Student: A lysine stands out among the mostly nonpolar strand residues at this site on the catalytic subunit of dihydroorotate dehydrogenase B (NAD(+)) from Eubacteriales.

The target is: MIVKLSPNVTSIVAVAEKVAEAGADALSMINTVLGMAIDIKKKRPVLGNVLGGLSGPAVKPVAVRVVWQVYQAVKLPIIGMGGITTAEDAIEFFLAGATAVAVGTANFINPRATMDVLKGIENYLHENGINEISELTGLAQKT

The starting 63-residue minibinder is: MSKFTMSLIVSEGNAKKLAKVAEDIFRERLKEEFGDGELIILVKEELKEKKKIKVVTFTYEKN

A model of the two together, with the target as the first chain:
């Protein structure tokens, strides 16, 4: 019988537990998922993509899952990041367990990206009768 | 473009602690990613309404 463990899932929770035991006050995740693009004409990396993982849409589902798993494992506040371009993206992080979210790099593509996300979050809170963001944190895990 | 922005969106009650953590993370990651250089980190705090939402914005500018 061969048991395969997911090193990404297992190592992230184990790291979170160790950091909590060491007396950390908060966790951030995912700080960076390094992505790469290669310019096939120049045969070299596209340098601006090193931080593209902070705002890349493919990163979001991975980051949300990590927040979900770590939220179950430790009691520390979580800053969720990775792939946030819309208010709905940010709300997924809150519902999964994030206390705060970080929106990056999208601003140089859409200079109003942060304000658009903020406005959509405000609308969501209003439409759902919620007074503040902290009420959302981990709500998708709540029973 | 040589400008990178990160904005933290958080409740007012959590903002002070988590903004400090986010600043430390952002500063550390930018130094690792881009190495030594001129870093301009601008902290902008916006208290936006009765929803008690705080936005803390950090801007990194490379030479």
């Amino acid at each position: 019988m061969i048991v395969k463990l997911s090193p990404n899932v297992t190592s992230i929770v184990a790291v979170a537990e160790k950091v909590a035991e060491a007396g950390a006050d908060a966790l951030s995740m995912i700080n960076t998922v390094l992505g790469m693009a290669i310019d096939i004409k120049k045969k070299r990396p596209v340098l601006g993509n090193v931080l593209g993982g902070l705002s890349g849409p493919a990163v979001k589902p991975v980051a949300v899952r990590v927040v979900w798993q770590v939220y179950q494992a430790v009691k520390l506040p979580i800053i969720g990041m990775g792939g946030i371009t819309t208010a709905e993206d940010a709300i997924e992080f809150f519902l999964a367990g994030a206390t705060a979210v970080a929106v990056g790099t999208a601003n140089f593509i859409n200079p109003r990206a942060t304000m658009d996300v903020l406005k959509g979050i405000e609308n969501y809170l209003h439409e759902n009768g919620i007074n503040e963001i902290s009420e959302l944190t981990g709500l998708a895990q709540k029973t | 473009m040589s400008k990178f922005t990160m904005s933290l969106i958080v409740s007012e009650g959590n903002a002070k602690k988590l903004a400090k953590v986010a600043e430390d993370i952002f500063r550390e990651r930018l130094k690792e990613e881009f190495g030594d250089g001129e870093l301009i980190i601008l902290v902008k705090e916006e208290l936006k309404e009765k929803k008690k939402i705080k936005v803390v914005t950090f801007t990194y500018e490379k030479n």

Tutor: Every structure and binding effect here is computed, not measured. We compare each design with the parent, the best binder so far.

Student: On the binder's first strand, Ile9 pairs backbones with target Val101 and touches Val117 and Ile121, while Val10 meets target Ala100. On its helix, Phe34 touches target Leu51. Is changing isoleucine 9 to tryptophan, valine 10 to leucine and phenylalanine 34 to valine likely to hurt?

Tutor: Yes, it likely hurts a great deal, and the binder cannot be placed reliably. Tryptophan may be too bulky beside the paired strands, though any of the changes could contribute.

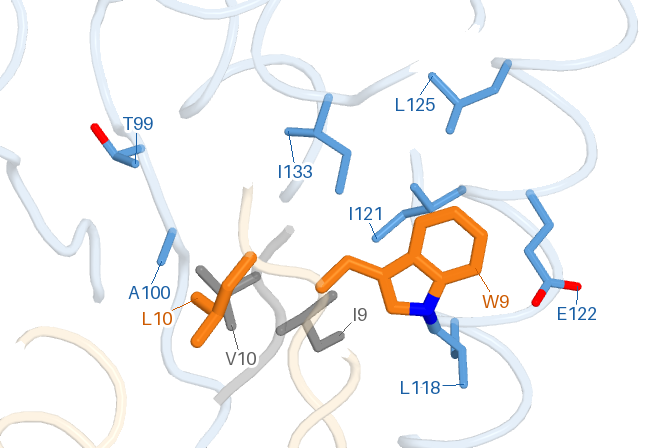
Isoleucine 9 to tryptophan and valine 10 to leucine near target Ala100 and Ile121, with old side chains gray, new ones orange and target residues blue. The close-ups each come from a single predicted structure, whose polar contacts are dashed; the description keeps to bonds found in a majority of the models.

Student: Helix residue Arg29 only grazes target Asn31. What is expected from arginine 29 to isoleucine?

Tutor: Binding is likely comparable to the parent's. Ile29 reaches target Val33, but that nonpolar contact seems to add little, so the parent stays.

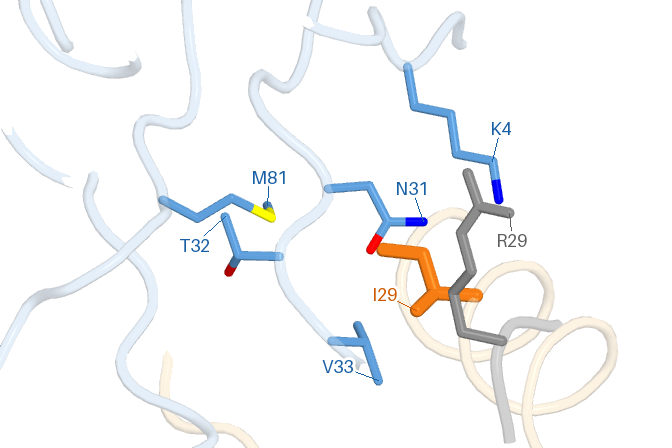
Arginine 29 to isoleucine, with target Asn31 and Val33.

Student: Glu46, on the binder's second strand, has no lasting target contact. Is binding reinforced by glutamate 46 to tryptophan with arginine 29 to glutamine?

Tutor: No, it is likely left as is. Trp46 lies against target Met115 and Leu118, and Gln29 only skims the surface. Binder Ile53 loses its contact with Leu118, so one contact may simply replace another.

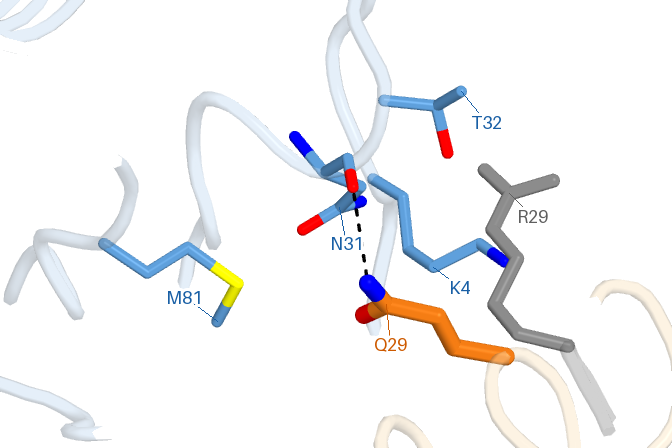
Arginine 29 to glutamine, with target Lys4, Asn31, Thr32 and Met81.

Student: Binder Val10 touches target Ala100. In the helix, Glu28 has no steady partner and Glu33 touches target Val50. Is it favourable to change valine 10 to threonine, glutamate 28 to serine and glutamate 33 to glutamine?

Tutor: Yes, the prediction is favourable, and this becomes the parent. Thr10 keeps the Ala100 contact and hydrogen bonds to the backbone of target Thr99. Ser28 hydrogen bonds to target Lys4, and Gln33 stays on Val50. Threonine adds a hydroxyl while keeping valine's branched shape. The new bonds plausibly help, but no single change can take the credit.

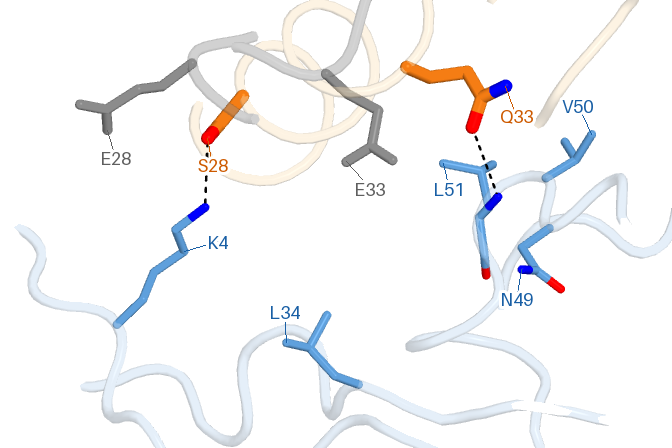
Glutamate 33 to glutamine and glutamate 28 to serine, with target Lys4 and Val50.

Student: In this parent, Arg29 rests on target Leu51. Does arginine 29 to valine make a weaker binder?

Tutor: No, predicted binding is about unchanged, and the parent stays. Val29 also rests on Leu51. With isoleucine and glutamine tolerated too, this position appears undemanding.

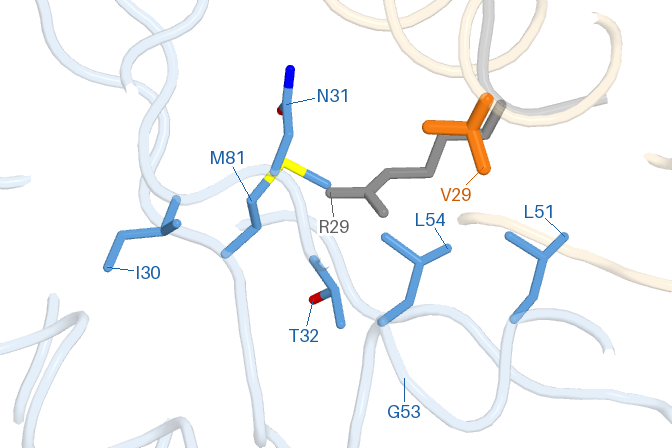
Arginine 29 to valine, with target Asn31 and Leu51.

Student: Binder Ile9 pairs with target Val101 and touches Ile121. In the helix, Leu18 touches target Ile79 and Thr99, and Asp24 brushes target Ile2. Would isoleucine 9 to leucine, leucine 18 to isoleucine and aspartate 24 to phenylalanine hurt?

Tutor: Yes, the predicted loss is large. Leu9 keeps the pairing, Ile18 touches target Pro77 and Ile79, and Phe24 covers Ile2. However, binder Thr5 loses its backbone bond to target Thr105, and binder Leu8 leaves Ile79. The new shapes may shift how the strand sits.

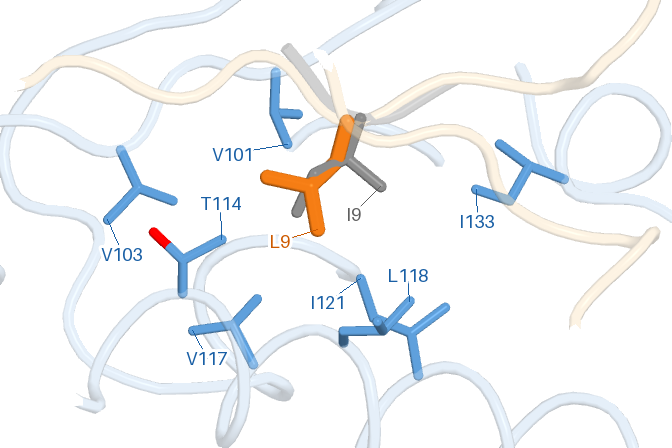
Isoleucine 9 to leucine, with target Val101, Leu118 and Ile121.

Student: At those same nonpolar contacts, what should we expect from isoleucine 9 to histidine and leucine 18 to asparagine?

Tutor: Binding is likely severely impaired, and no dependable complex emerges. Both replacements are more polar, and burying them against target Ile121 and Ile79 would probably cost hydrogen bonds to water with little return.

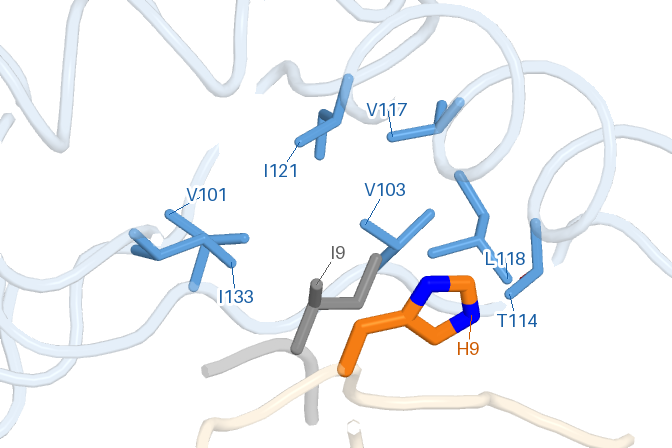
Isoleucine 9 to histidine, laid onto the parent's pose, with target Val101, Val117 and Ile121.

Student: Strand residue Leu8 lies on target Ile79 and Ala100, and binder Ser28 bonds to target Lys4. Do leucine 8 to tryptophan and serine 28 to tyrosine reinforce the interaction?

Tutor: No, it is likely undermined badly. Trp8 reaches target Ile2, Ile79 and Ala102, but Tyr28 finds no stable partner, and binder Thr5 loses its backbone bond. The large rings may fit poorly where smaller side chains sit comfortably.

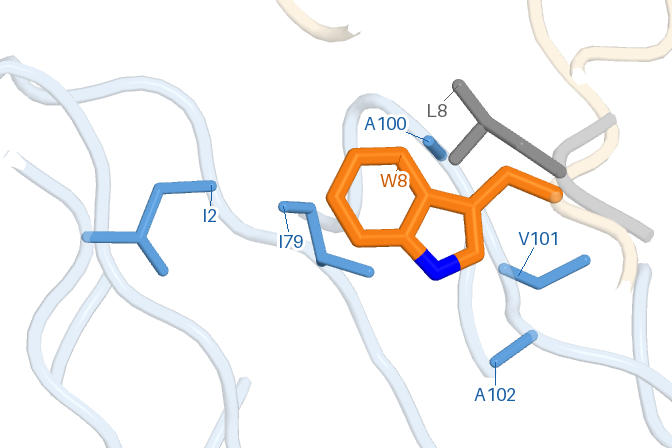
Leucine 8 to tryptophan, with target Ile2, Ile79 and Ala102.

Student: Next to Leu8, binder Ser7 pairs backbones with target Val103 and touches Thr114. Are serine 7 to glutamate and leucine 8 to alanine favourable?

Tutor: No, they are predicted to be very unfavourable, leaving the binder's placement uncertain. Glutamate may force a charge into a tight space, while alanine removes most of the side chain that covers target Ile79.

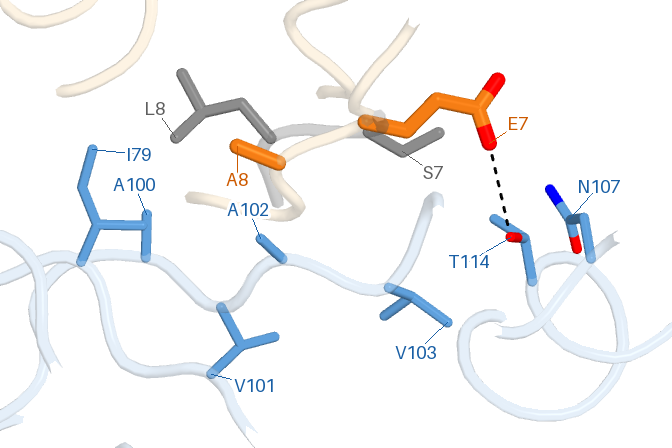
Serine 7 to glutamate and leucine 8 to alanine, with target Ile79, Val103 and Thr114.

Student: Binder Leu8 and Thr10 share target Ala100, Thr10 bonds to target Thr99, and helix residue Glu32 forms a salt bridge with target Lys4. Do leucine 8 to tyrosine, threonine 10 to tyrosine and glutamate 32 to aspartate weaken binding?

Tutor: Yes, modelled binding is weaker. Asp32 keeps the salt bridge, Tyr8 touches target Ile79 and Ala102, and Tyr10 stays on Ala100 without the Thr99 bond. Binder Thr5 also loses its pairing, which suggests trouble along the strand.

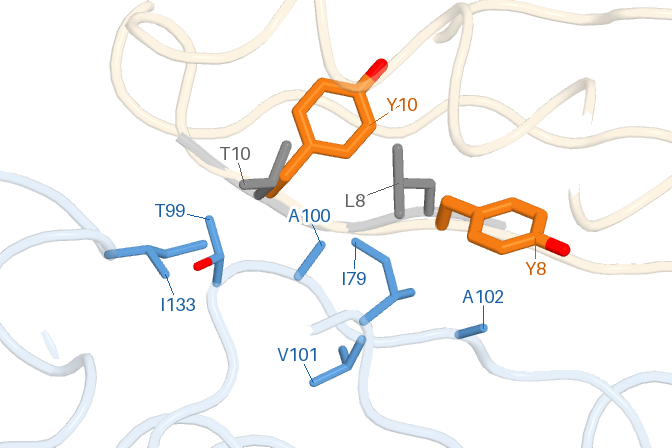
Leucine 8 and threonine 10 each to tyrosine, with target Ile79, Thr99 and Ala100.

Student: Binder Ile9 touches target Ile121, and Ile53, on the binder's third strand, meets target Leu118, Glu122, Leu125 and Ile133. Would isoleucine 9 to serine and isoleucine 53 to lysine hurt?

Tutor: Yes, they likely hurt greatly, and no trustworthy binding arrangement appears. A small polar group and a charged one are probably poor partners for this largely hydrophobic face of the target's helix.

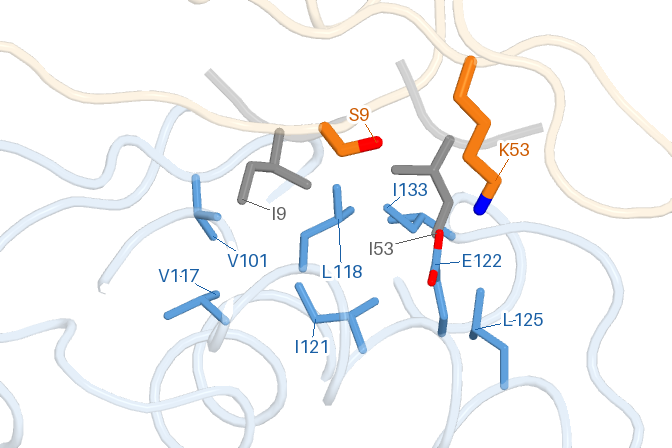
Isoleucine 9 to serine and isoleucine 53 to lysine, laid onto the parent's pose, with target Leu118, Ile121 and Leu125.

Student: Binder Leu8, Ile9 and Asp24 meet target Ile79, Ile121 and, faintly, Ile2, respectively. What is expected from leucine 8 to tyrosine, isoleucine 9 to valine and aspartate 24 to alanine?

Tutor: Binding is likely much impaired. Tyr8 trades target Ala100 for Ala102, Val9 keeps its pairing but trades Ile121 for Leu118, and Ala24 still only brushes Ile2. Binder Leu18 leaves Ile79, as in the other Tyr8 design, so the ring may displace it.

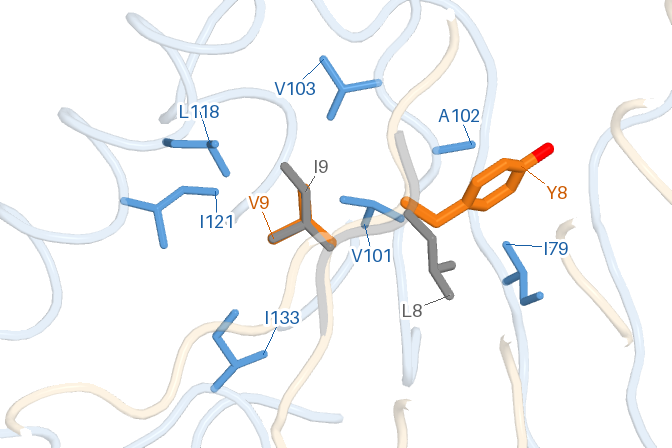
Isoleucine 9 to valine and leucine 8 to tyrosine, with target Ile79, Val101 and Leu118.

Student: Lys48, on the binder's second strand, grazes target Glu122, and loop residue Lys50 has no regular partner. Do lysine 48 to aspartate and lysine 50 to glutamate reinforce binding?

Tutor: Yes, it is likely reinforced, and both changes pass into the parent. The contacts do not explain why: Asp48 sits against the like-charged Glu122, and Glu50 still has no regular partner.

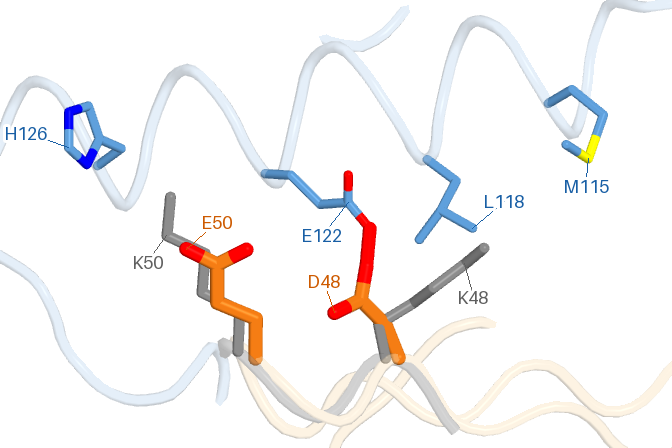
Lysine 48 to aspartate and lysine 50 to glutamate, with target Glu122 and His126.

Student: Strand residue Met6 touches target Ala102, and binder Glu32 pairs with target Lys4. Are methionine 6 to arginine and glutamate 32 to arginine favourable?

Tutor: No, the prediction is strongly unfavourable. Arg6 moves to target Gly104, Arg32 loses the salt bridge, and binder Thr5 loses its backbone bond. Repulsion from Lys4 and a charge at a nonpolar contact are both plausible causes.

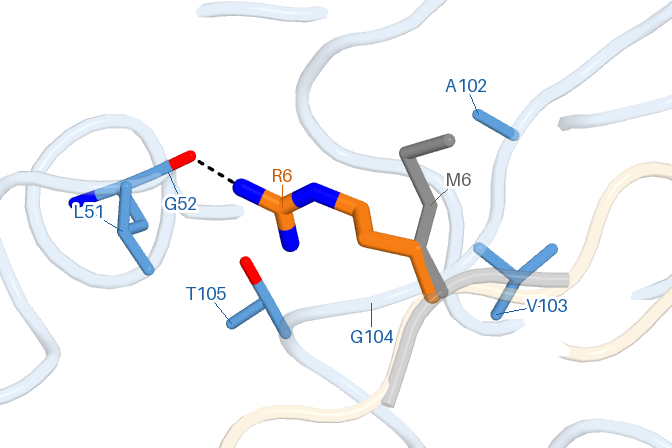
Methionine 6 to arginine, with target Ala102 and Gly104.

Student: Met6 is on target Ala102, while in the helix Val21 touches target Ile2, Ala26 and Ile79, and Ile25 touches target Met81. Do methionine 6 to leucine, valine 21 to tryptophan and isoleucine 25 to alanine make a weaker binder?

Tutor: Yes, it is predicted to be weaker. Leu6 keeps Ala102, Trp21 spreads to target Ser28 and Met81, and Ala25 loses contact. One large ring may be a poor substitute for two fitted aliphatic side chains.

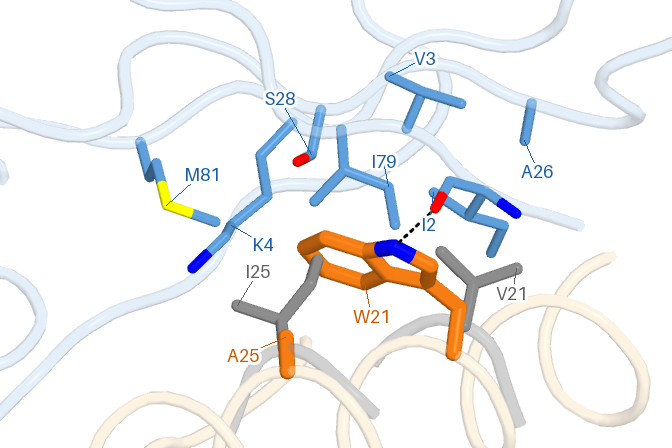
Valine 21 to tryptophan and isoleucine 25 to alanine, with target Ile2, Ile79 and Met81.

Student: Lys51, in a binder loop, lies against target Leu125 and His126. Is lysine 51 to tyrosine likely to hurt?

Tutor: No, it is expected to help, and it is kept. Tyr51 retains both contacts, adds target Glu122 and forms a backbone hydrogen bond with target Ile133. Binder Lys52 and Ile53 gain contacts with target Glu132 and Ile133. The ring probably settles the loop where the backbones can pair.

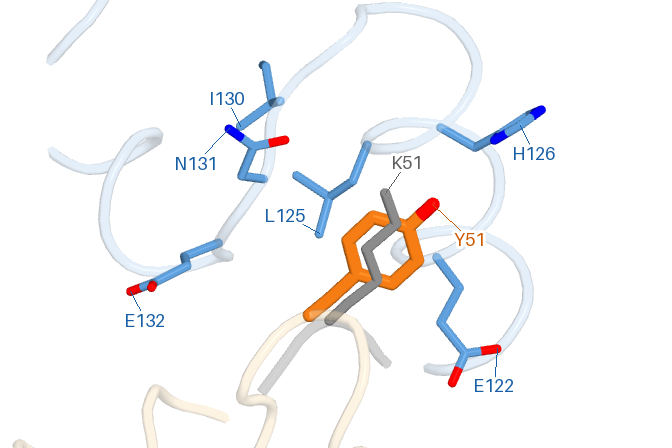
Lysine 51 to tyrosine, with target Glu122, Leu125 and His126.

Student: Which design is best overall?

Tutor: That one, carrying Thr10, Ser28, Gln33, Asp48, Glu50 and Tyr51. It is predicted to bind far better than the start, with a confidently modelled interface.

Its sequence is: MSKFTMSLITSEGNAKKLAKVAEDIFRSRLKEQFGDGELIILVKEELDEEYKIKVVTFTYEKN

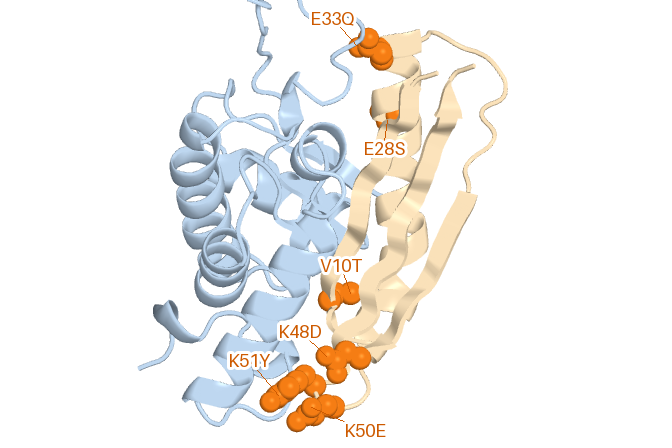
The final complex, with the target pale blue, the binder pale orange and side chains that differ from the start as orange spheres.

Student: What does this target want from a binder?

Tutor: The predictions favour a strand whose Ser7 and Ile9 pair with the backbone of target Val103 and Val101. They favour a small residue at binder position 7, nonpolar Met6, Leu8 and Ile9, and a compact hydrogen bonder at 10.

On the binder's helix, they favour aliphatic side chains at 18, 21 and 25 over target Ile2, Ile79 and Met81, with serine at 28 and an acid at 32 facing target Lys4. Position 29 is tolerant. Against the target's helix, they favour hydrophobic Ile53 and Val55, plus Tyr51, the only gain traced to a single change. Acids at 48 and 50 are favoured together, for unclear reasons.

The predictions argue against aromatic rings or alanine at 8, replacing Ile9, and new charges at 6, 7 or 53. The same goes for a positive charge facing target Lys4. Each of those warnings comes from combined changes, so the blame on any one residue remains an inference.